User: The target is the glutathione S-transferase UstS-like C-terminal domain-containing protein of Tetrapyrgos nigripes: MPSNTRALQLAFEEAVPANIGPMFQFILIKLCDVVNPASKEYFRRTRISLFGKSVEDLVPKGKSAKVEWKKLEDGFGKIAGWMKEDKFIMGDTASFADFVIGGFLIMSKIAWGEDSQEWKDIAGWQDGRWSKLVKNLEPYYSK

The starting nanobody, numbered sequentially, is: EVQLVESGGGLVQAGGSLRLSCVASGITLRGAILAWYRQPPGNERDWVATIWFSYPLYADSVKGRFTVSRDNAKNTLYLQMNSLEPEDTATYYCWDMLGNIWGQGTLVTVSS

Predicted starting complex, target first:
């Protein structure tokens, strides 16, 4: 990337968490399960909770869950609006900012599972833009 | 070798403040999902706060009193703890979630 675009990329990298960070309320408990499979078995066997009551209490419920999930959809929508029809944030070339969003999307798919309602929602938002982004980034991850 | 090292714990009176630090080596914290956990004596380890870039989340028990932040230039995660209560007494750990790397902890004791 040209050095004169670095400030813009850094600004976008801060804007992404500002808009989709609310997803952590829903997903933190699942991320802990996914990233620690051996630890999960150990904690189950020894009755040591990797999560505390505090993580379980973080998960929005009832009306709050619907409100927070809609905020997340709107946050993704805002990012999609900035990208318009571009394949990647900087146009046709993937940059670090694309891997920030893409990495988080891939983690979400793994954490909830491809068949989960949570992933199906995200994959369908903004005309399937996010599933397309994940697909477009696959050559960079699988190789 | 990848390491996280916490510091800044100690004995403090109720109502007081402490700032904990977690210095990373062998990895960059930029873009990482970082968390503070605490383990009160005789109890399970419980979540305190998480930060991704500059977006924080807090457990209800510490919201408004604790602030998590990071300094990427120093490769350091911080936890500013204000209005401390005896219930905040615990060993505090930092955690790099995606790397699954824990620090060794720093003890905070809050006396009444």
């Amino acid at each position: 990337m040209p050095s004169n675009t670095r400030a813009l990329q850094l600004a976008f990298e801060e804007a992404v968490p500002a808009n989709i960070g609310p997803m952590f309320q829903f997903i933190l408990i699942k991320l802990c399960d996914v990233v620690n499979p051996a630890s999960k078995e150990y904690f189950r066997r020894t009755r040591i909770s990797l999560f505390g009551k505090s993580v379980e209490d973080l998960v929005p419920k009832g009306k709050s869950a619907k409100v927070e999930w809609k905020k997340l959809e709107d946050g993704f929508g805002k990012i999609a609006g900035w990208m318009k029809e571009d394949k990647f944030i900087m146009g046709d070339t993937a940059s670090f900012a694309d891997f920030v969003i893409g990495g988080f999307l891939i983690m979400s798919k793994i954490a909830w599972g491809e068949d989960s309602q949570e992933w199906k929602d995200i994959a369908g938002w903004q005309d399937g833009r996010w599933s397309k982004l994940v697909k477009n980034l696959e050559p960079y991850y699988s190789k | 070798e990848v390491q996280l090292v916490e510091s800044g714990g100690g004995l403090v009176q109720a109502g007081g403040s402490l700032r904990l630090s977690c210095v990373a080596s062998g990895i960059t914290l930029r873009g990482a999902i970082l968390a503070w956990y605490r383990q009160p004596p005789g109890n399970e380890r419980d979540w305190v706060a998480t930060i991704w870039f500059s977006y924080p989340l807090y457990a209800d028990s510490v919201k408004g009193r604790f602030t998590v932040s990071r300094d990427n230039a120093k490769n350091t995660l911080y936890l500013q703890m204000n209005s401390l209560e005896p219930e905040d007494t615990a060993t505090y750990y930092c955690w790099d979630m995606l790397g699954n790397i824990w620090g060794q902890g720093t003890l905070v004791t809050v006396s009444s």

Model: Every structure and binding outcome discussed here is a computed prediction, not a measurement.

User: The first candidate combines W52N, A59T and W95A. The binder's W52 in CDR2 lies against target P17, F24, V100 and F104; A59 grazes target S54; and W95 in CDR3 meets target C32 and V35. Gain, loss or no change?

Model: A predicted loss, with no reliable pose. Removing two tryptophans probably strips away too much hydrophobic surface.

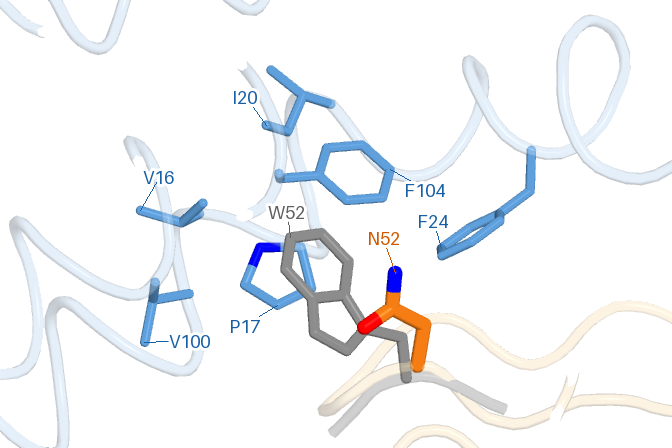
W52N overlaid on the earlier pose near target P17, F24, V100 and F104, with the old side chain gray, the new one orange and target residues blue. These views use one predicted model apiece and draw its polar contacts as dashes; the text counts only contacts that most of the models share.

User: In CDR1, R30 forms a salt bridge with target E13 and touches F96, while the binder's Y55 covers target P17, G21 and P22. True or false: R30E with Y55M would cost some binding.

Model: True, binding is predicted to drop, and the pose is uncertain. Glutamate may repel target E13, and methionine lacks tyrosine's flat face.

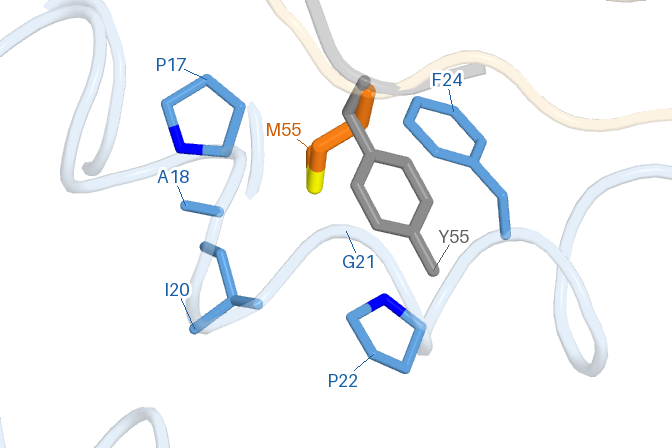
Y55M overlaid on the earlier pose near target P17, G21 and P22.

User: The binder's F53 touches target E13, P17 and V100; Y55 covers target P17, G21 and P22; and M97 in CDR3 meets target L28 and L31. Good or bad for binding: F53Y, Y55F and M97I?

Model: Very good, by prediction, making this the best design so far. Both rings keep their partners, and I97 brushes target L28, L31 and V35. The binder's W52 gains target G21, and its N100 gains target V35. The loops may sit more snugly, though no single substitution can take the credit.

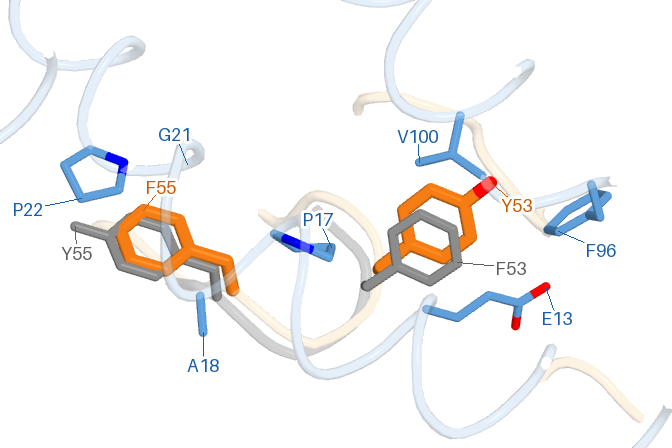
Y55F and F53Y near target E13, P17, G21, P22 and V100.

User: Building on that, R30 still pairs with target E13, and L57 in CDR2 contacts target F24, Q25 and L58. Weaker or stronger with R30E and L57S?

Model: Much weaker in the model, without a dependable pose. Reversing the charge and shrinking a hydrophobic contact could both hurt.

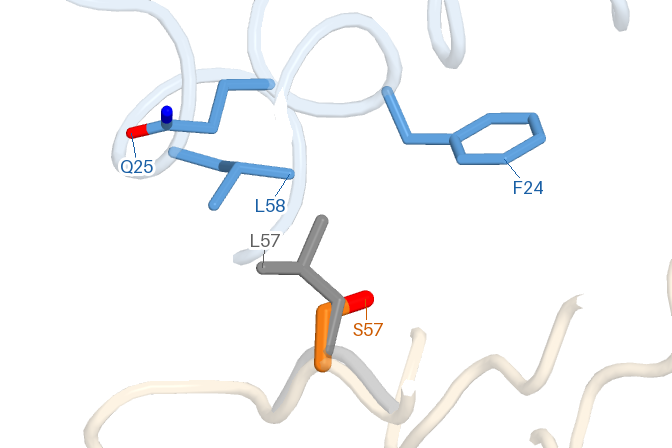
L57S overlaid on the earlier pose near target F24, Q25 and L58.

User: I33 in CDR1 touches target F24 and M107, and the binder's Y53 touches target E13, P17 and V100. What is the expected affinity change for I33P with Y53M?

Model: A large expected decrease, with the binder's placement unclear. Proline may distort the backbone, while methionine gives up a ring against target P17.

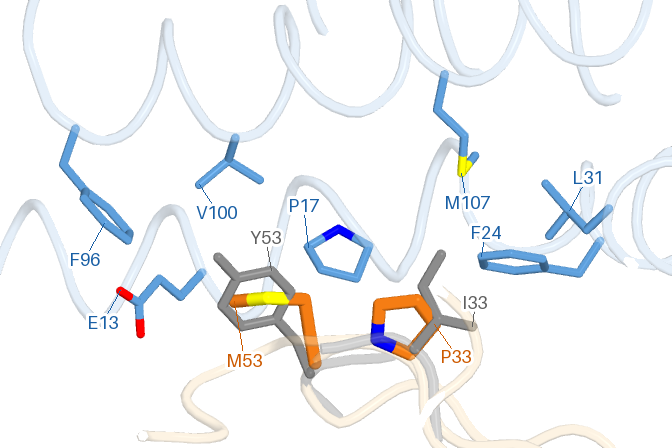
Y53M and I33P overlaid on the earlier pose near target E13, P17, F24, V100 and M107.

User: In CDR2, W52 contacts target P17, I20, G21, F24, V100 and F104; F55 covers target P17, G21 and P22; and L57 meets target F24, Q25 and L58. State whether W52Y, F55L and L57F together are favourable or unfavourable.

Model: Strongly unfavourable, as computed, and no trustworthy pose emerges. All three can still make hydrophobic contacts, so shape probably matters as well.

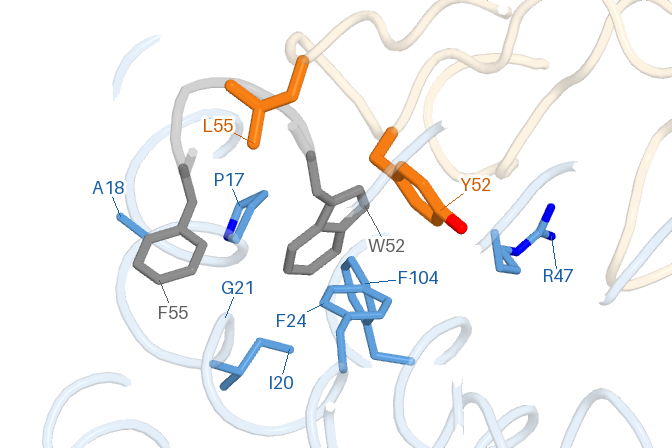
W52Y and F55L near target P17, I20, G21, F24 and F104.

User: In CDR3, W95 rests on target C32, V35 and L50, and I97 brushes target L28, L31 and V35. Gain, loss or no change from W95L with I97M?

Model: A large predicted loss, leaving the pose in doubt. The starting design accommodates M97, so I suspect the missing tryptophan, although it is not changed alone.

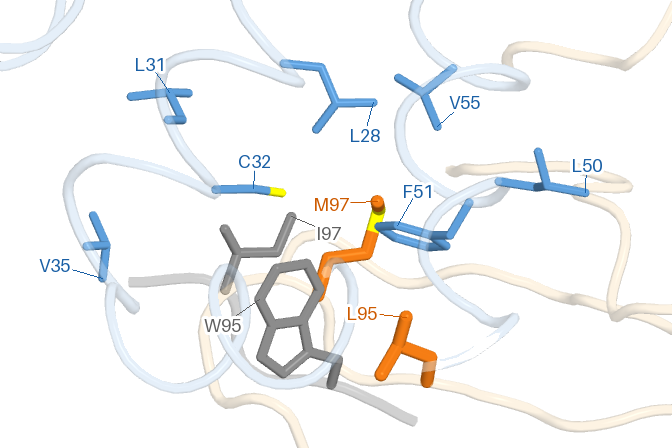
I97M and W95L near target L28, L31, C32, V35 and L50.

User: The binder's I33 touches target F24 and M107, and its F55 covers target P17, G21 and P22. True or false: I33L with F55Y would cost some binding.

Model: False; it is predicted to gain binding and becomes the best design so far. Y55 keeps the same partners, while L33 retains only target F24. The binder's L57 also loses target Q25, and its N100 loses target V35. These thinner contacts do not explain the gain.

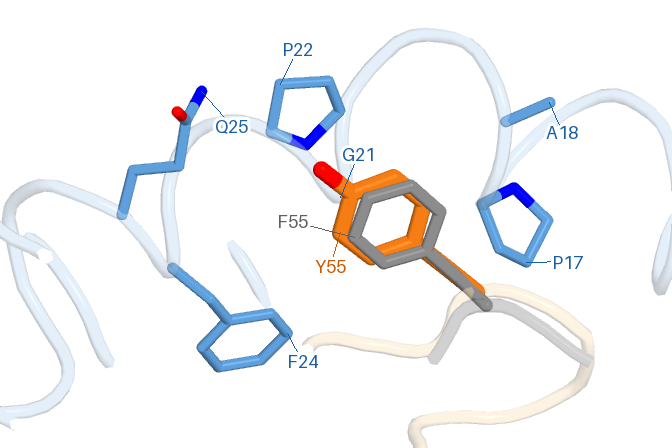
F55Y near target P17, G21, P22 and F24.

User: In that design, Y55 covers target P17, G21 and P22, while its CDR2 neighbour P56 makes no lasting contact. Good or bad for binding: Y55F with P56A?

Model: Good, according to the prediction, so this is now the best design so far. F55 trades target P17 for F24 while keeping G21 and P22, and the binder's Y53 loses target E13. A56 makes no lasting contact either, but removing proline may let the loop settle differently. Position 55 has now switched both ways in improved candidates, suggesting that either ring serves.

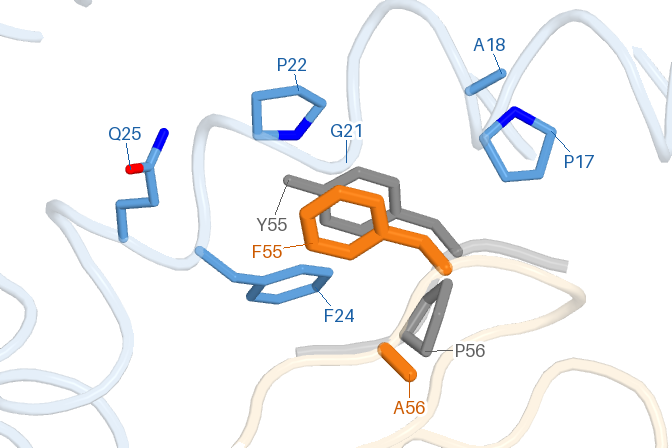
Y55F and P56A near target P17, G21, P22 and F24.

User: From there, the binder's L33 touches target F24, its S54 grazes target E14 and P17, and its I97 meets target L28. Weaker or stronger with L33P, S54N and I97T?

Model: Predicted to be far weaker, with no convincing pose. Proline may again disturb the backbone, and threonine is a more polar partner for target L28.

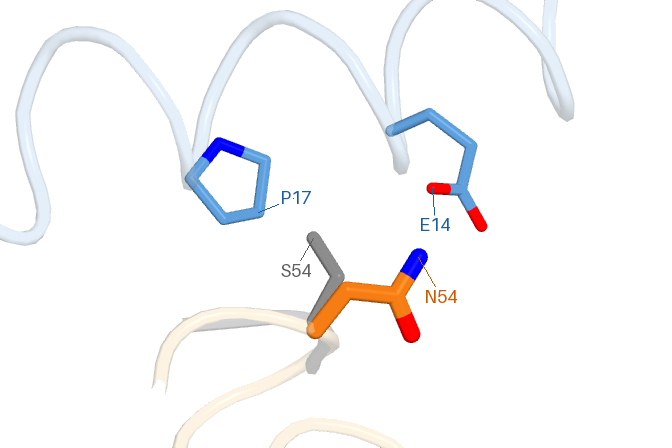
S54N overlaid on the earlier pose near target E14 and P17.

User: The binder's W52 contacts target P17, I20, G21, F24, V100 and F104, and N100 in CDR3 grazes target N36. What is the expected affinity change for W52H with N100D?

Model: A steep expected decrease, and the pose is unresolved. Histidine is probably too small and polar for that patch, though the added charge may contribute.

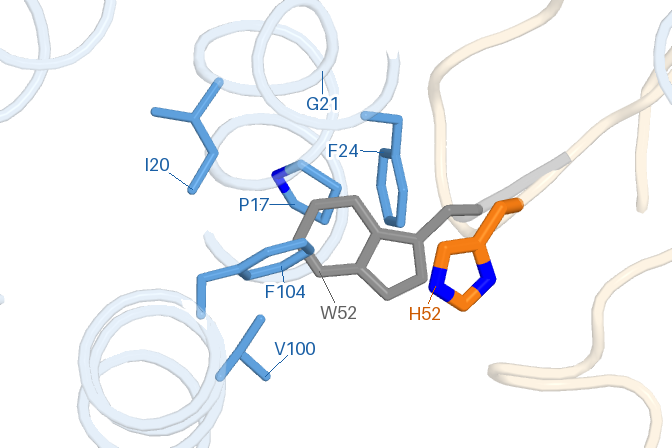
W52H near target P17, I20, F24, V100 and F104.

User: Starting from those same contacts, state whether W52Y with N100S is favourable or unfavourable.

Model: Highly unfavourable in the prediction. Y52 keeps target F24 and F104 and reaches M107, but loses P17, I20, G21 and V100. The binder's S100 skims target V35, and its L33 gains target M107. Framework D46 now touches target G52 and hydrogen-bonds to the backbone of target K53. These additions apparently cannot compensate for a ring that spans less of the patch.

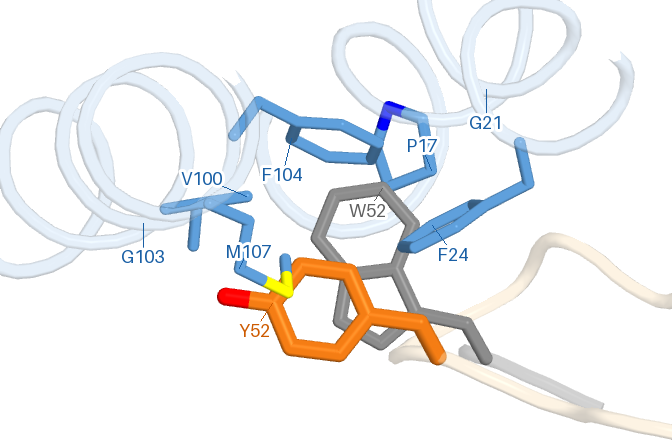
W52Y near target P17, F24, V100, F104 and M107.

User: The binder's L33 touches target F24, W52 fills the patch between target P17 and F104, and L57 now has no persistent contact. Gain, loss or no change from L33F, W52K and L57M?

Model: A heavy predicted loss, with no credible pose. Lysine would put a charge among hydrophobic side chains, and F33 might crowd target F24.

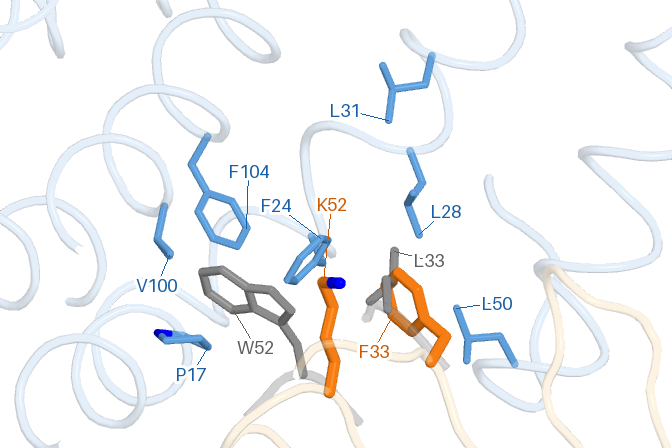
W52K and L33F near target P17, F24, V100 and F104.

User: The binder's L33 and F55 both touch target F24, and F55 also covers target G21 and P22. True or false: L33M with F55I would cost some binding.

Model: True, much binding is predicted to be lost, and the pose is unreliable. Glycine leaves the target helix exposed, and a flat ring probably covers it better than branched isoleucine. M33 may share the blame.

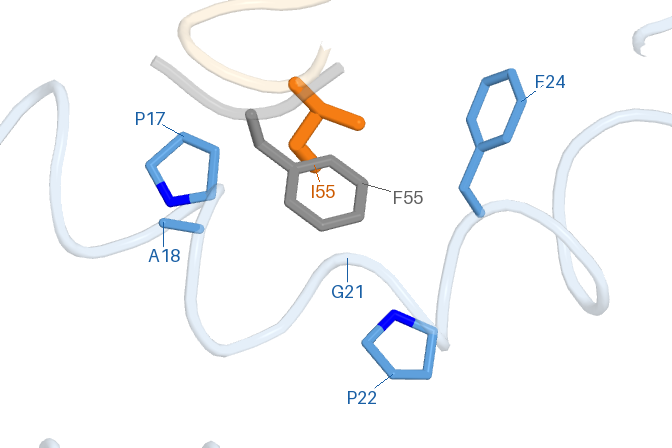
F55I near target G21, P22 and F24.

User: The binder's L33 touches target F24, whereas L57 and Y58 in CDR2 make no consistent contact. Good or bad for binding: L33G, L57G and Y58A?

Model: Very bad, as modelled, with no clear placement. Glycine removes the side chain that meets target F24, and trimming the other two may loosen CDR2.

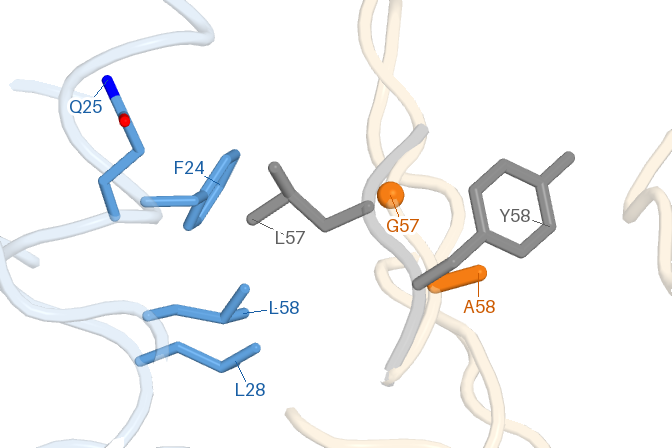
L57G and Y58A overlaid on the earlier pose near target F24, Q25, L28 and L58.

User: Again the binder's L33 meets target F24, and its F55 covers target G21, P22 and F24. Weaker or stronger with L33I and F55H?

Model: Much weaker by prediction, with a doubtful pose. Earlier designs accommodate I33, so the smaller, more polar histidine ring is the likelier cause.

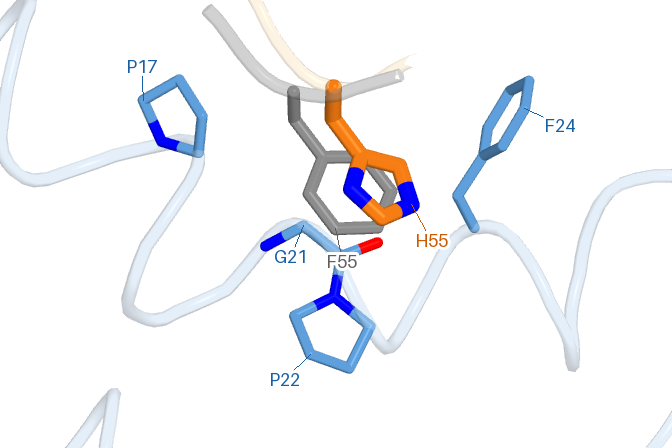
F55H near target P17, G21, P22 and F24.

User: Which design is best overall?

Model: The one carrying I33L, F53Y, Y55F, P56A and M97I. It has a confidently modelled interface and is predicted to bind far better than the start: EVQLVESGGGLVQAGGSLRLSCVASGITLRGALLAWYRQPPGNERDWVATIWYSFALYADSVKGRFTVSRDNAKNTLYLQMNSLEPEDTATYYCWDILGNIWGQGTLVTVSS

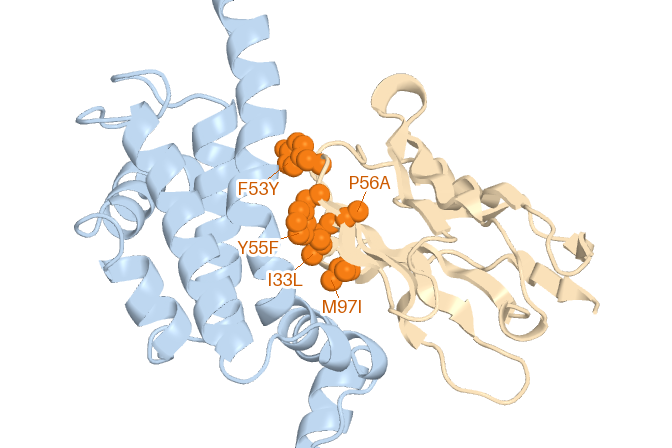
The final complex, with the target pale blue, the binder pale orange and side chains that differ from the start as orange spheres.

User: What does this target want from a binder?

Model: The predictions favour hydrophobic coverage of its helices, led by aromatic side chains in CDR2. The binder's W52 is central, spanning target P17, I20, G21, F24, V100 and F104. Beside it, Y53 meets target P17 and V100, and phenylalanine or tyrosine at binder position 55 covers target G21 and P22. Medium-sized aliphatic residues suit the flanks, with L33 on target F24 and I97 on target L28. The binder's R30 ends up against target F96, without its original salt bridge, and alanine is accommodated at position 56.

The predictions argue against replacing the binder's W52 or W95, putting aliphatic residues or histidine at 55, proline or glycine at 33, or glutamate at 30. Since every candidate combines substitutions, each of these preferences is an inference.